Mutating an antibody Fv against chorismate mutase

The target is chorismate mutase from Bacillales: MMVRGIRGATCITADEDQQIMQETAALAREMAEQNGLEPEEIVSVIISTTTDITSGFPAKAVRTMDGWEYVPVMCTHEMDVPGALPLCIRLLMHANTTKTQKEIKHIYRNEAVRLRPDLAGAAAEKEEAR

The starting Fv, with its heavy (HC) and light (LC) chains each numbered sequentially: VH: EVQLVQSGAEVKKPGASVKVSCKASGYTFTDSMIHWVRQAPGQGLEWIGGIYALYGTAKYRQKFQGRVTMTADTSTSTVYMELSSLRSEDTAVYYCARMIIDEDRLKIDHYFDVWGQGTLVTVSS VL: DVQVTQSPSSLSASVGDRVTITCRSSQSLLDLRKLYVLSWYLHKPGKAPQLLIYEASTRASGVPDRFSGSGSGTDFTLTISSLQPEDFATYYCMQDYYYPVTFGQGTKVEIK

A model of the two together, with the target as the first chain:
């Protein structure tokens, strides 16, 4: 059993609390599911958002999922990079697992898939992840 | 400063393979994808595929899937494109081109800002 | 696949003429930054293609002021305000917002 880092990224389409809550929760859930993790195995989640996200608290989206009440979560901001992908929410999840670094599945959703255009499309990528 | 330098012209017979190199200099190689684009005589530009230099993983146009392989060597800042089972219609000038991409900084420049000089590949019997 | 279609396929012009080339996308190329992800290239025989315009309207470094780009919806335009002898070439629009990357068919600008 070792601690591994898991990266996740998603985008919303507008700075709205409902989108922030829904997309953060969906991302965290997929990161855990695709890596075979139960909440008890998650050490921490660090959330980073671009500075154009101001309408909600993504950490609350993670903490309010059933079974995730005891997962420690912290929010921070991205550095402002000119021309960077806007409205982006990233998660760094630390978990106890037997998986090697190369076996970890990093998760990209919505517009954030464009950060890895080398990867198969969402449907093909999800199919391979099984 | 920023340059992509390709290997020299090749003459091949049908059924053979060709491997074209593209050496990058003047920038951080792993902050890019290298794309390959060809132009057959009398035709326009055609995208073949691209490789993310940092990860060494590539995406190919469907018509080339199974015949093309792209690899990256970060120690020499060089990308290779290998096209197999060559046909006469593969006769073209092959270009490599840089796209800036940096996942860590959330930066994706959706354009090809620097191009290699081109490599003529002639397939004839 | 996202198609980008250029018009005209060729044109003849004299030095000093204003030249307009259009490119039409089969899908919107508008990104989250509210910028249109379309680029224009100049290509001469025996030379590498050269980036002219990116994000529909931004001139690449070192490109003369006579080149300008614009776009609305799915329709994009490259304009050369006063054609120079070195501008006789083939011009391509390109999108790489969706894969596969696609180019227009090209517009050959020839001396009259």
């Amino acid at each position: 059993m070792m601690v591994r880092g898991i990266r996740g990224a998603t985008c919303i389409t507008a700075d709205e609390d409902q989108q922030i809550m829904q997309e953060t929760a969906a991302l965290a859930r997929e990161m855990a599911e695709q890596n075979g993790l139960e909440p008890e195995e998650i050490v921490s989640v660090i959330i980073s958002t671009t500075t154009d996200i101001t309408s909600g608290f993504p950490a609350k989206a993670v903490r309010t999922m059933d079974g995730w009440e005891y997962v420690p979560v912290m929010c921070t901001h991205e550095m402002d990079v000119p021309g960077a992908l806007p409205l982006c929410i990233r998660l760094l999840m630390h978990a106890n697992t037997t998986k090697t670094q190369k076996e970890i599945k990093h998760i990209y959703r919505n517009e954030a898939v464009r950060l890895r255009p080398d990867l198969a499309g969402a449907a093909a990528e999800k199919e391979e992840a099984r | 400063e920023v340059q992509l330098v390709q290997s020299g012209a090749e003459v091949k017979k049908p059924g053979a393979s060709v491997k074209v190199s593209c050496k990058a200099s003047g920038y951080t190689f792993t902050d890019s994808m290298i794309h390959w684009v060809r132009q057959a005589p009398g035709q326009g530009l055609e995208w073949i595929g691209g490789i993310y230099a940092l990860y060494g993983t590539a995406k190919y146009r469907q018509k080339f899937q199974g015949r093309v392989t792209m690899t990256a060597d970060t120690s020499t800042s060089t990308v290779y494109m290998e096209l197999s089972s060559l046909r006469s219609e593969d006769t073209a000038v092959y270009y490599c081109a840089r796209m800036i991409i940096d996942e860590d900084r959330l930066k994706i420049d959706h354009y090809f800002d620097v191009w290699g000089q081109g490599t003529l590949v002639t397939v004839s019997s | 696949d996202v198609q980008v279609t250029q018009s005209p396929s060729s044109l003849s012009a004299s030095v000093g003429d204003r030249v307009t080339i259009t490119c039409r996308s089969s899908q919107s190329l508008l990104d989250l930054r509210k910028l249109y992800v379309l680029s224009w290239y100049l290509h001469k025989p025996g030379k590498a293609p050269q980036l002219l315009i990116y994000e529909a309207s931004t001139r690449a470094s070192g490109v003369p002021d006579r080149f300008s780009g614009s776009g609305s919806g799915t329709d994009f335009t490259l304009t050369i305000s006063s054609l120079q002898p070195e501008d006789f070439a083939t011009y391509y629009c390109m999108q790489d917002y969706y894969y596969p990357v696609t180019f227009g068919q090209g517009t050959k600008v020839e001396i009259k």

All structures and effects on binding here are computed rather than measured, and reflect how a structure prediction model judges the interface.

The first mutant is HC p.Glu103Arg/LC p.Leu32Val. HC Glu103 forms a salt bridge with target Arg7, hydrogen-bonds to Tyr108 and lies against Arg116, while LC Leu32 touches target Cys11, Pro86 and Glu111. The pair is predicted to be strongly deleterious. HC Arg103 keeps a backbone hydrogen bond to target Arg90 but puts a positive charge beside Arg7, and the shorter LC Val32 loses target Cys11. Turning attraction into repulsion is the likely cost, though the two mutations are not separated.

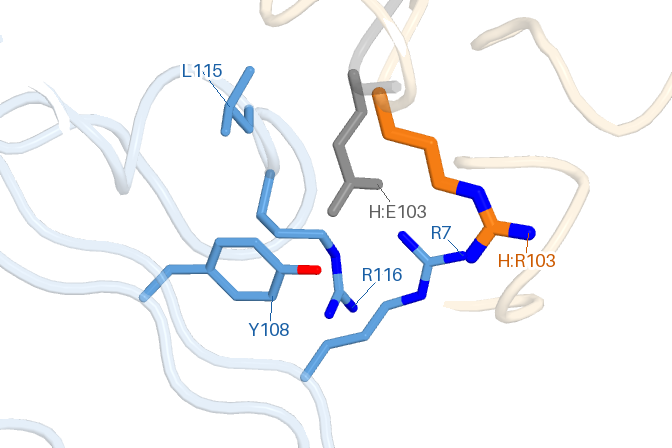
HC p.Glu103Arg, with the old side chain in gray, the new in orange, and target Arg7, Tyr108 and Arg116 in blue. Throughout, dashed lines are the polar contacts of just the one model drawn; a bond that most other predictions lack is treated as absent in the text.

Again from the starting sequence comes HC p.Ile101Leu/p.Arg105Asn. HC Ile101 rests on target Pro117, and HC Arg105 on target Val81. This mutant is predicted to be beneficial and becomes the parent sequence. HC Leu101 reaches target Leu115 as well as Pro117, while HC Asn105 only grazes target Ala84. Nearby, HC His110 gains a hydrogen bond to the backbone of target Arg114. The loop may sit better, or profit from bringing less positive charge to an arginine-rich site.

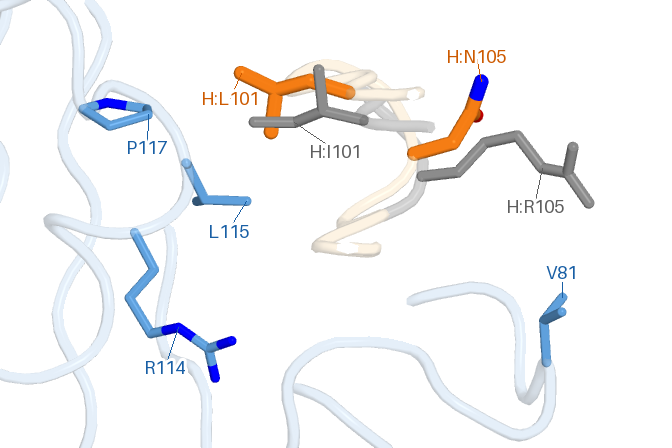
HC p.Ile101Leu/p.Arg105Asn with target Val81, Arg114, Leu115 and Pro117.

HC p.Thr57Leu/p.Asp104Tyr replaces two polar residues. HC Thr57 hydrogen-bonds to target Asp118, and HC Asp104 makes a second salt bridge to target Arg7. A strongly deleterious effect is predicted, so the parent sequence stays. Both new side chains still touch those partners, but the hydrogen bond and salt bridge are gone. Mere contact is probably a poor substitute for polar pairing with charged residues.

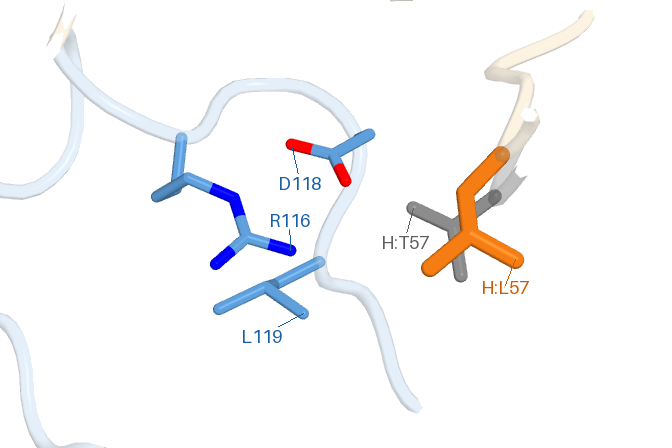
HC p.Thr57Leu with target Arg116, Asp118 and Leu119.

HC p.Leu101Ile restores the original residue where the leucine touches target Leu115 and Pro117. It is predicted to be neutral, and the leucine is kept. Isoleucine now reaches both target residues too, so either isomer seems to suit this hydrophobic patch. That points to HC p.Arg105Asn as the main source of the earlier gain.

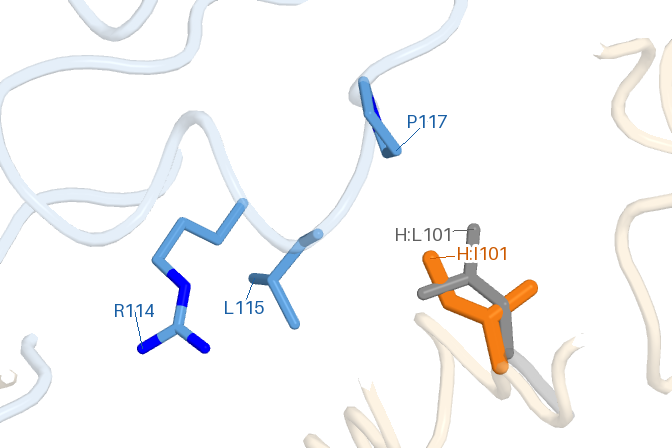
HC p.Leu101Ile with target Arg114, Leu115 and Pro117.

In HC p.Met33Ile/LC p.Asp96Ser, the methionine being replaced lies on target Pro117, and the aspartate has no consistent target contact. The prediction is neutral, and neither mutation is adopted. HC Ile33 still covers the proline, and LC Ser96 stays off the target. One hydrophobic side chain can apparently stand in for another against the proline ring.

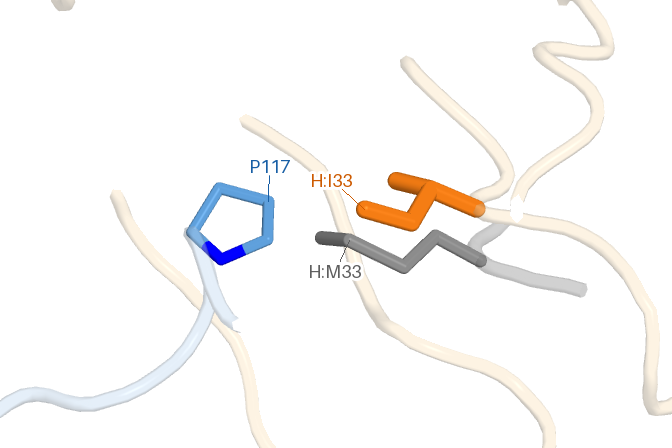
HC p.Met33Ile with target Pro117.

HC p.Tyr55Gln changes a CDR-H2 tyrosine that leans on target Arg116. The mutation is predicted to be beneficial and joins HC Leu101 and Asn105 in the parent sequence. HC Gln55 hydrogen-bonds to target Arg116, although HC Leu106 loses contact with target Cys88. An amide oxygen is a good acceptor for arginine's guanidinium group, which may make it a better partner here than the ring.

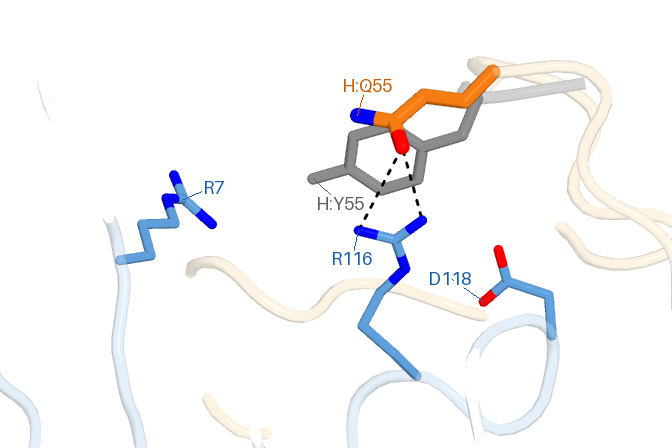
HC p.Tyr55Gln with target Arg7, Arg116 and Asp118.

HC p.Lys107Leu alters a CDR-H3 lysine that only brushes target Arg114 and Leu115. It is predicted to be strongly deleterious and is dropped. The leucine settles on target Ala84 and the binding pose shifts, with HC Ile108 leaving target Leu85 and HC His110 losing its bond to the target Arg114 backbone. The lysine may help shape the loop despite making little contact itself.

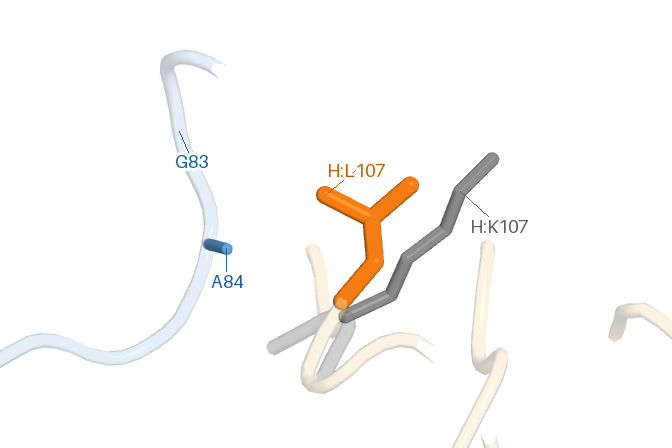
HC p.Lys107Leu with target Gly83 and Ala84.

LC p.Tyr98Asn removes a CDR-L3 ring lying against target Lys126 and Glu127, both in a helix. The predicted effect is strongly deleterious. Asparagine loses both contacts and just skims target Arg114, from which HC His110 also disengages. A large aromatic side chain can cover the aliphatic stems of lysine and glutamate, and asparagine is probably too short to do so.

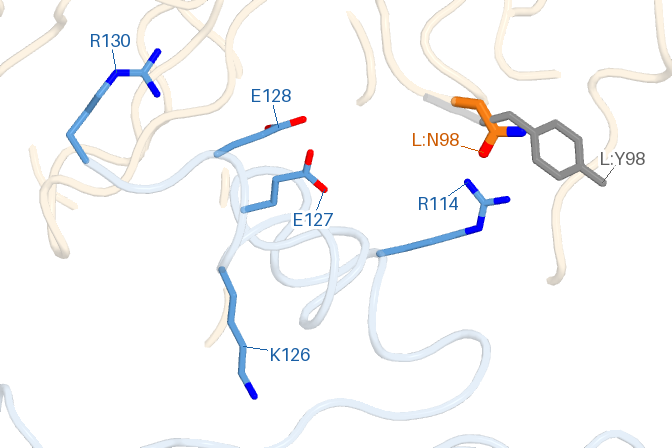
LC p.Tyr98Asn with target Arg114, Lys126 and Glu127.

HC p.Lys107Phe revisits the lysine at the fringe of target Arg114 and Leu115. This mutant is predicted to be strongly deleterious. The ring lands on target Gly83 and Ala84, and HC Ile108 and His110 lose the same contacts as with leucine. Both hydrophobic replacements seem to draw the loop toward a new patch at their neighbors' expense.

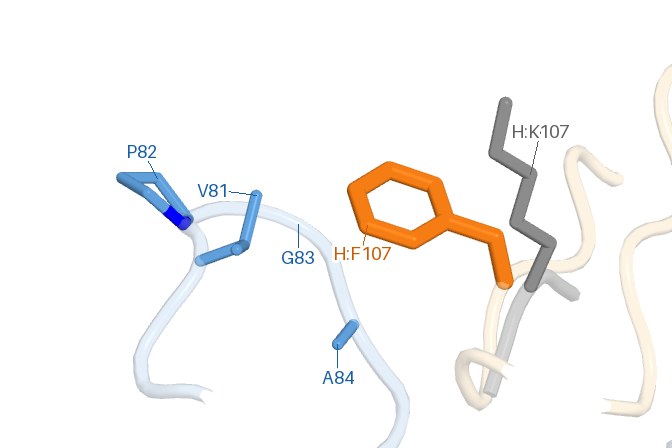
HC p.Lys107Phe with target Val81, Pro82, Gly83 and Ala84.

HC p.Tyr52Gly strips away a side chain that contacts target Arg116 and Asp118. The change is predicted to be neutral and is not carried forward. Glycine hardly reaches target Asp118, and HC Gln55 loses its hydrogen bond. However, HC Thr57 gains one to the target Asp118 backbone, and HC Ile108 and LC Arg33 pick up target Leu115 and Ala84, respectively. These gains may offset the losses.

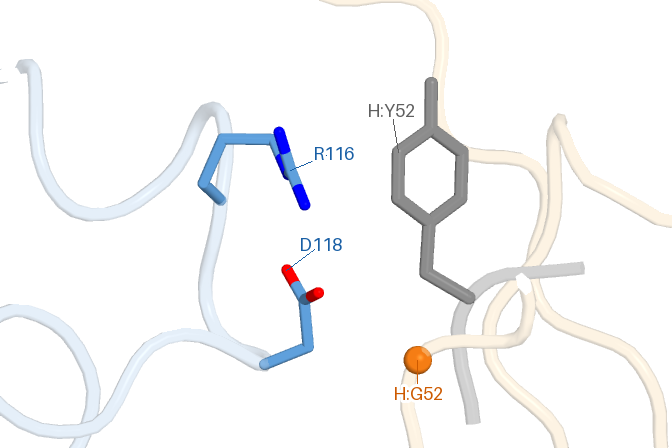
HC p.Tyr52Gly with target Arg116 and Asp118.

Next is HC p.Glu103Gly/LC p.Tyr98Pro. In the parent sequence, the glutamate forms salt bridges with target Arg7 and Arg116 and bonds to Tyr108, while the tyrosine covers target Lys126 and Glu127. Together the mutations are predicted to be strongly deleterious. Glycine retains only faint contacts, proline has no steady ones, and the pose moves. Either loss could contribute.

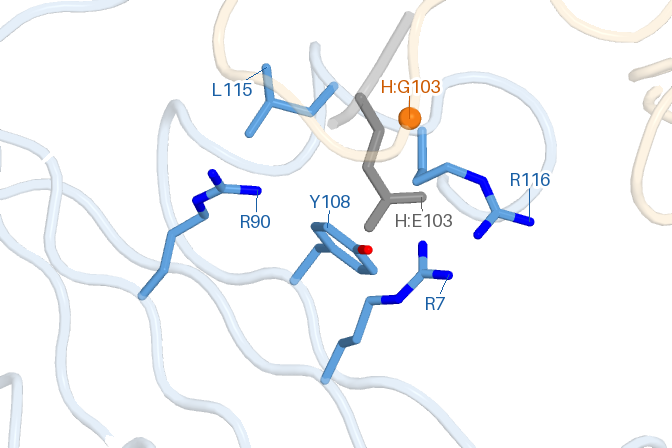
HC p.Glu103Gly with target Arg7, Arg90, Tyr108 and Arg116.

HC p.Glu103Met changes that glutamate alone, offering target Arg7, Tyr108 and Arg116 an uncharged side chain of similar length. It is predicted to be strongly deleterious. The antibody can no longer be placed reliably, so no new contacts can be read. As with arginine and glycine at this position, the negative charge is missing, which suggests that filling the space is not enough.

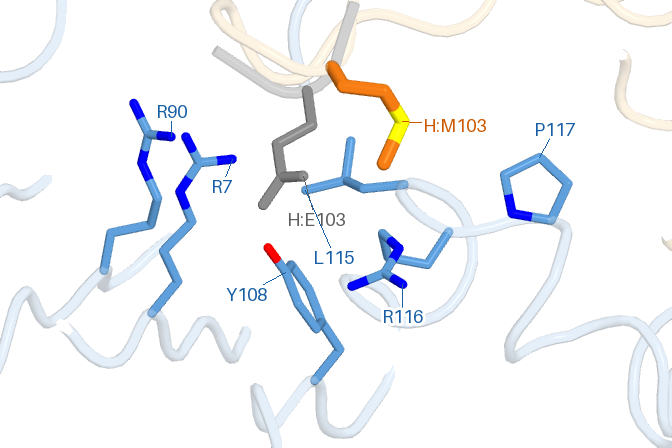
HC p.Glu103Met with target Arg7, Arg90, Tyr108 and Arg116.

HC p.Leu106Phe/LC p.Leu32Met exchanges two leucines. HC Leu106 nestles among target Glu78, Arg90 and Leu115, with its backbone bonded to that of Leu85. LC Leu32 meets target Cys11, Pro86, Leu87 and Glu111. The prediction is strongly deleterious, with a pose too uncertain to interpret. Phenylalanine may be too bulky for its pocket, but the flexible methionine could also be responsible.

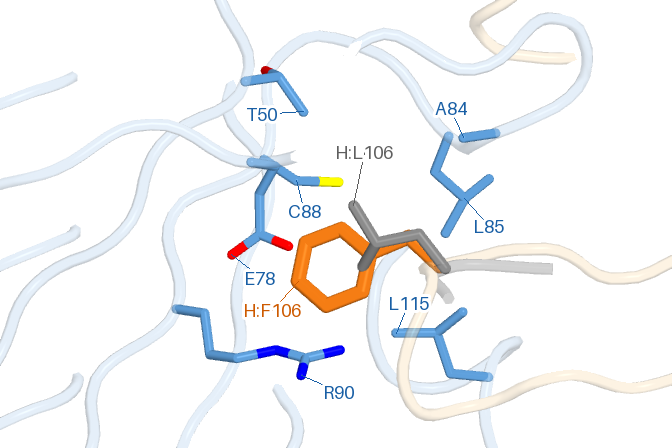
HC p.Leu106Phe with target Glu78, Leu85, Arg90 and Leu115.

HC p.Asp104Ser changes only the aspartate paired with target Arg7. This is predicted to be strongly deleterious. Serine preserves the backbone hydrogen bond to target Arg90 but loses the salt bridge, and HC Glu103 sits less snugly against that same Arg7. Since serine and the earlier tyrosine differ greatly in size, the missing charge is the simplest explanation.

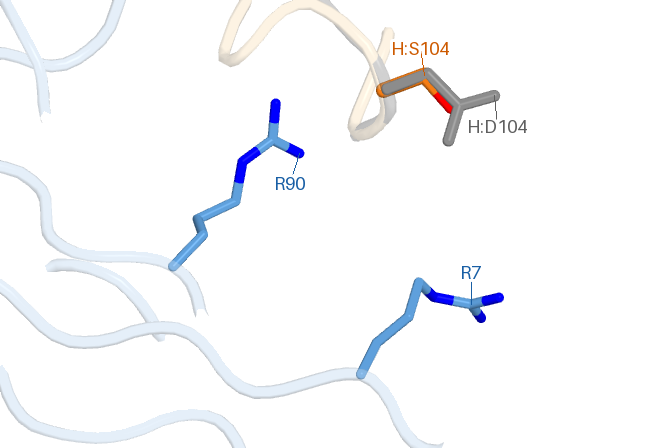
HC p.Asp104Ser with target Arg7 and Arg90.

HC p.Thr57Pro/p.His110Trp involves the threonine bonded to target Asp118 and the histidine that bonds to the target Arg114 backbone and touches Pro117. The combination is predicted to be strongly deleterious, and no dependable pose emerges. Proline lacks a hydroxyl and constrains the backbone, while tryptophan needs more room than histidine, so either might disturb the fit.

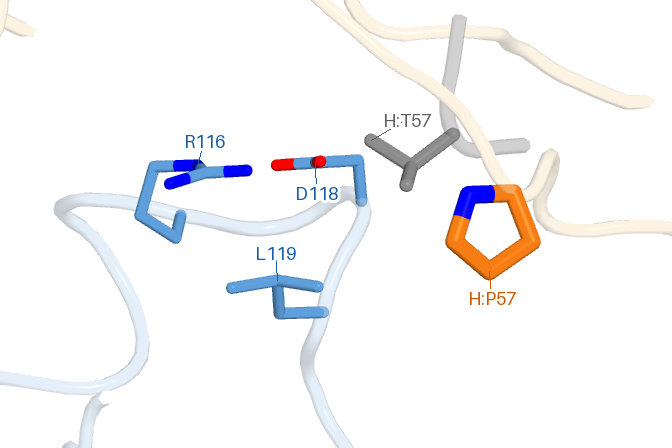
HC p.Thr57Pro, laid onto the parent sequence's pose, with target Arg116, Asp118 and Leu119.

In LC p.Val37Ile/p.Tyr98Pro, the original valine scarcely reaches target Arg114, and the tyrosine lies along target Lys126 and Glu127. The mutant is predicted to be deleterious. The longer isoleucine now rests on target Arg114, but proline gives up the helix contacts, which likely outweighs that gain. The penalty is milder than with LC p.Tyr98Asn, though whether isoleucine compensates is not isolated.

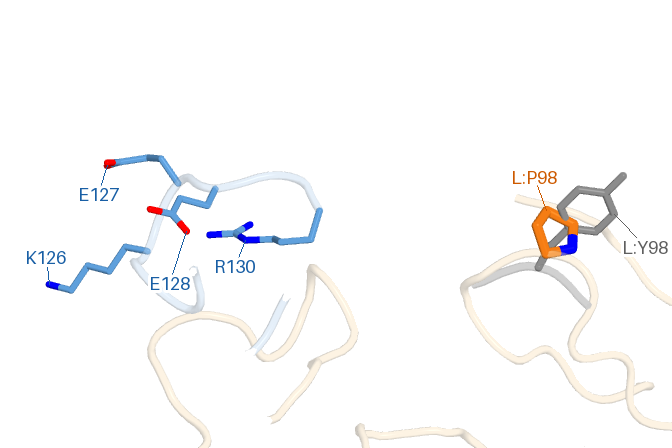
LC p.Tyr98Pro with target Lys126, Glu127, Glu128 and Arg130.

LC p.Tyr97Asn/p.Tyr98Asp replaces adjacent rings. LC Tyr97 hydrogen-bonds to target Glu111 and flanks Arg114, while LC Tyr98 contacts target Lys126 and Glu127. A strongly deleterious result is predicted. The asparagine makes only glancing contact with target Arg114, as does the aspartate with target Lys126. Short polar side chains probably cannot span the gap, even when their charge is complementary.

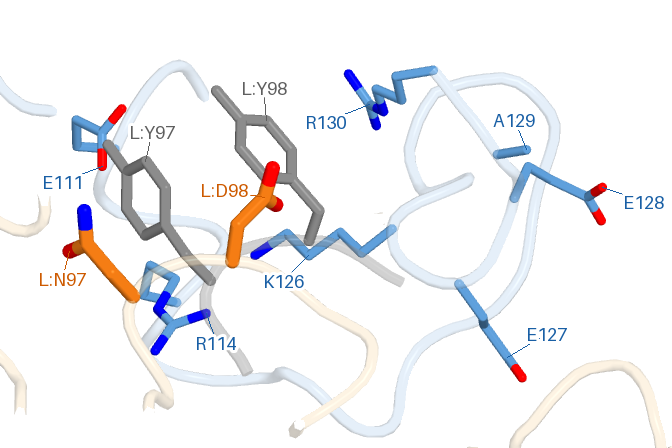
LC p.Tyr97Asn/p.Tyr98Asp with target Glu111, Arg114, Lys126 and Glu127.

The best design overall is HC p.Tyr55Gln/p.Ile101Leu/p.Arg105Asn with the LC unchanged. Its interface is confidently modelled, and it is predicted to bind better than the starting Fv: VH: EVQLVQSGAEVKKPGASVKVSCKASGYTFTDSMIHWVRQAPGQGLEWIGGIYALQGTAKYRQKFQGRVTMTADTSTSTVYMELSSLRSEDTAVYYCARMILDEDNLKIDHYFDVWGQGTLVTVSS VL: DVQVTQSPSSLSASVGDRVTITCRSSQSLLDLRKLYVLSWYLHKPGKAPQLLIYEASTRASGVPDRFSGSGSGTDFTLTISSLQPEDFATYYCMQDYYYPVTFGQGTKVEIK

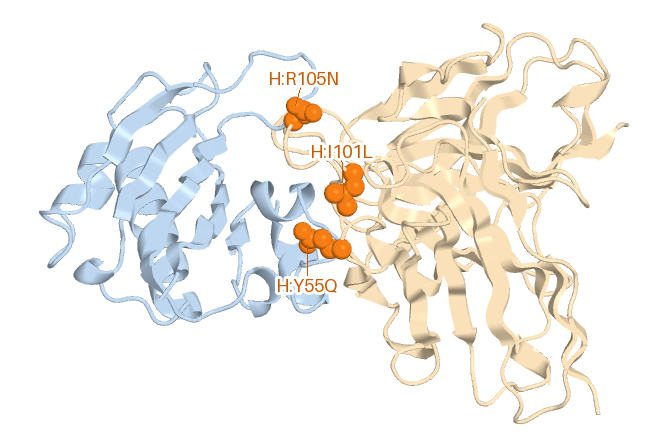
The final complex, with the target in pale blue, the binder in pale orange and the side chains that differ from the start as orange spheres.

Against this target, the predictions favor an acidic pair in CDR-H3, with HC Glu103 and Asp104 engaging target Arg7 and the glutamate also reaching Tyr108 and Arg116. They favor a hydrogen-bonding glutamine at HC 55 and asparagine over arginine at HC 105. Hydrophobic side chains at HC 33 and 101 suit target Pro117, with some freedom of choice, whereas the ring at HC 52 appears dispensable. Tyrosine is preferred at LC 98, against target Lys126 and Glu127. The hydrogen-bonding HC Thr57, HC His110 and LC Tyr97 and the aliphatic HC Leu106 and LC Leu32 also look worth keeping, although each is changed only alongside another mutation.

The predictions disfavor neutralizing or reversing charge in the acidic pair, shortening the tyrosines at LC 97 and 98, and putting a hydrophobic residue in place of HC Lys107, which seems to matter far more than its slight contact suggests.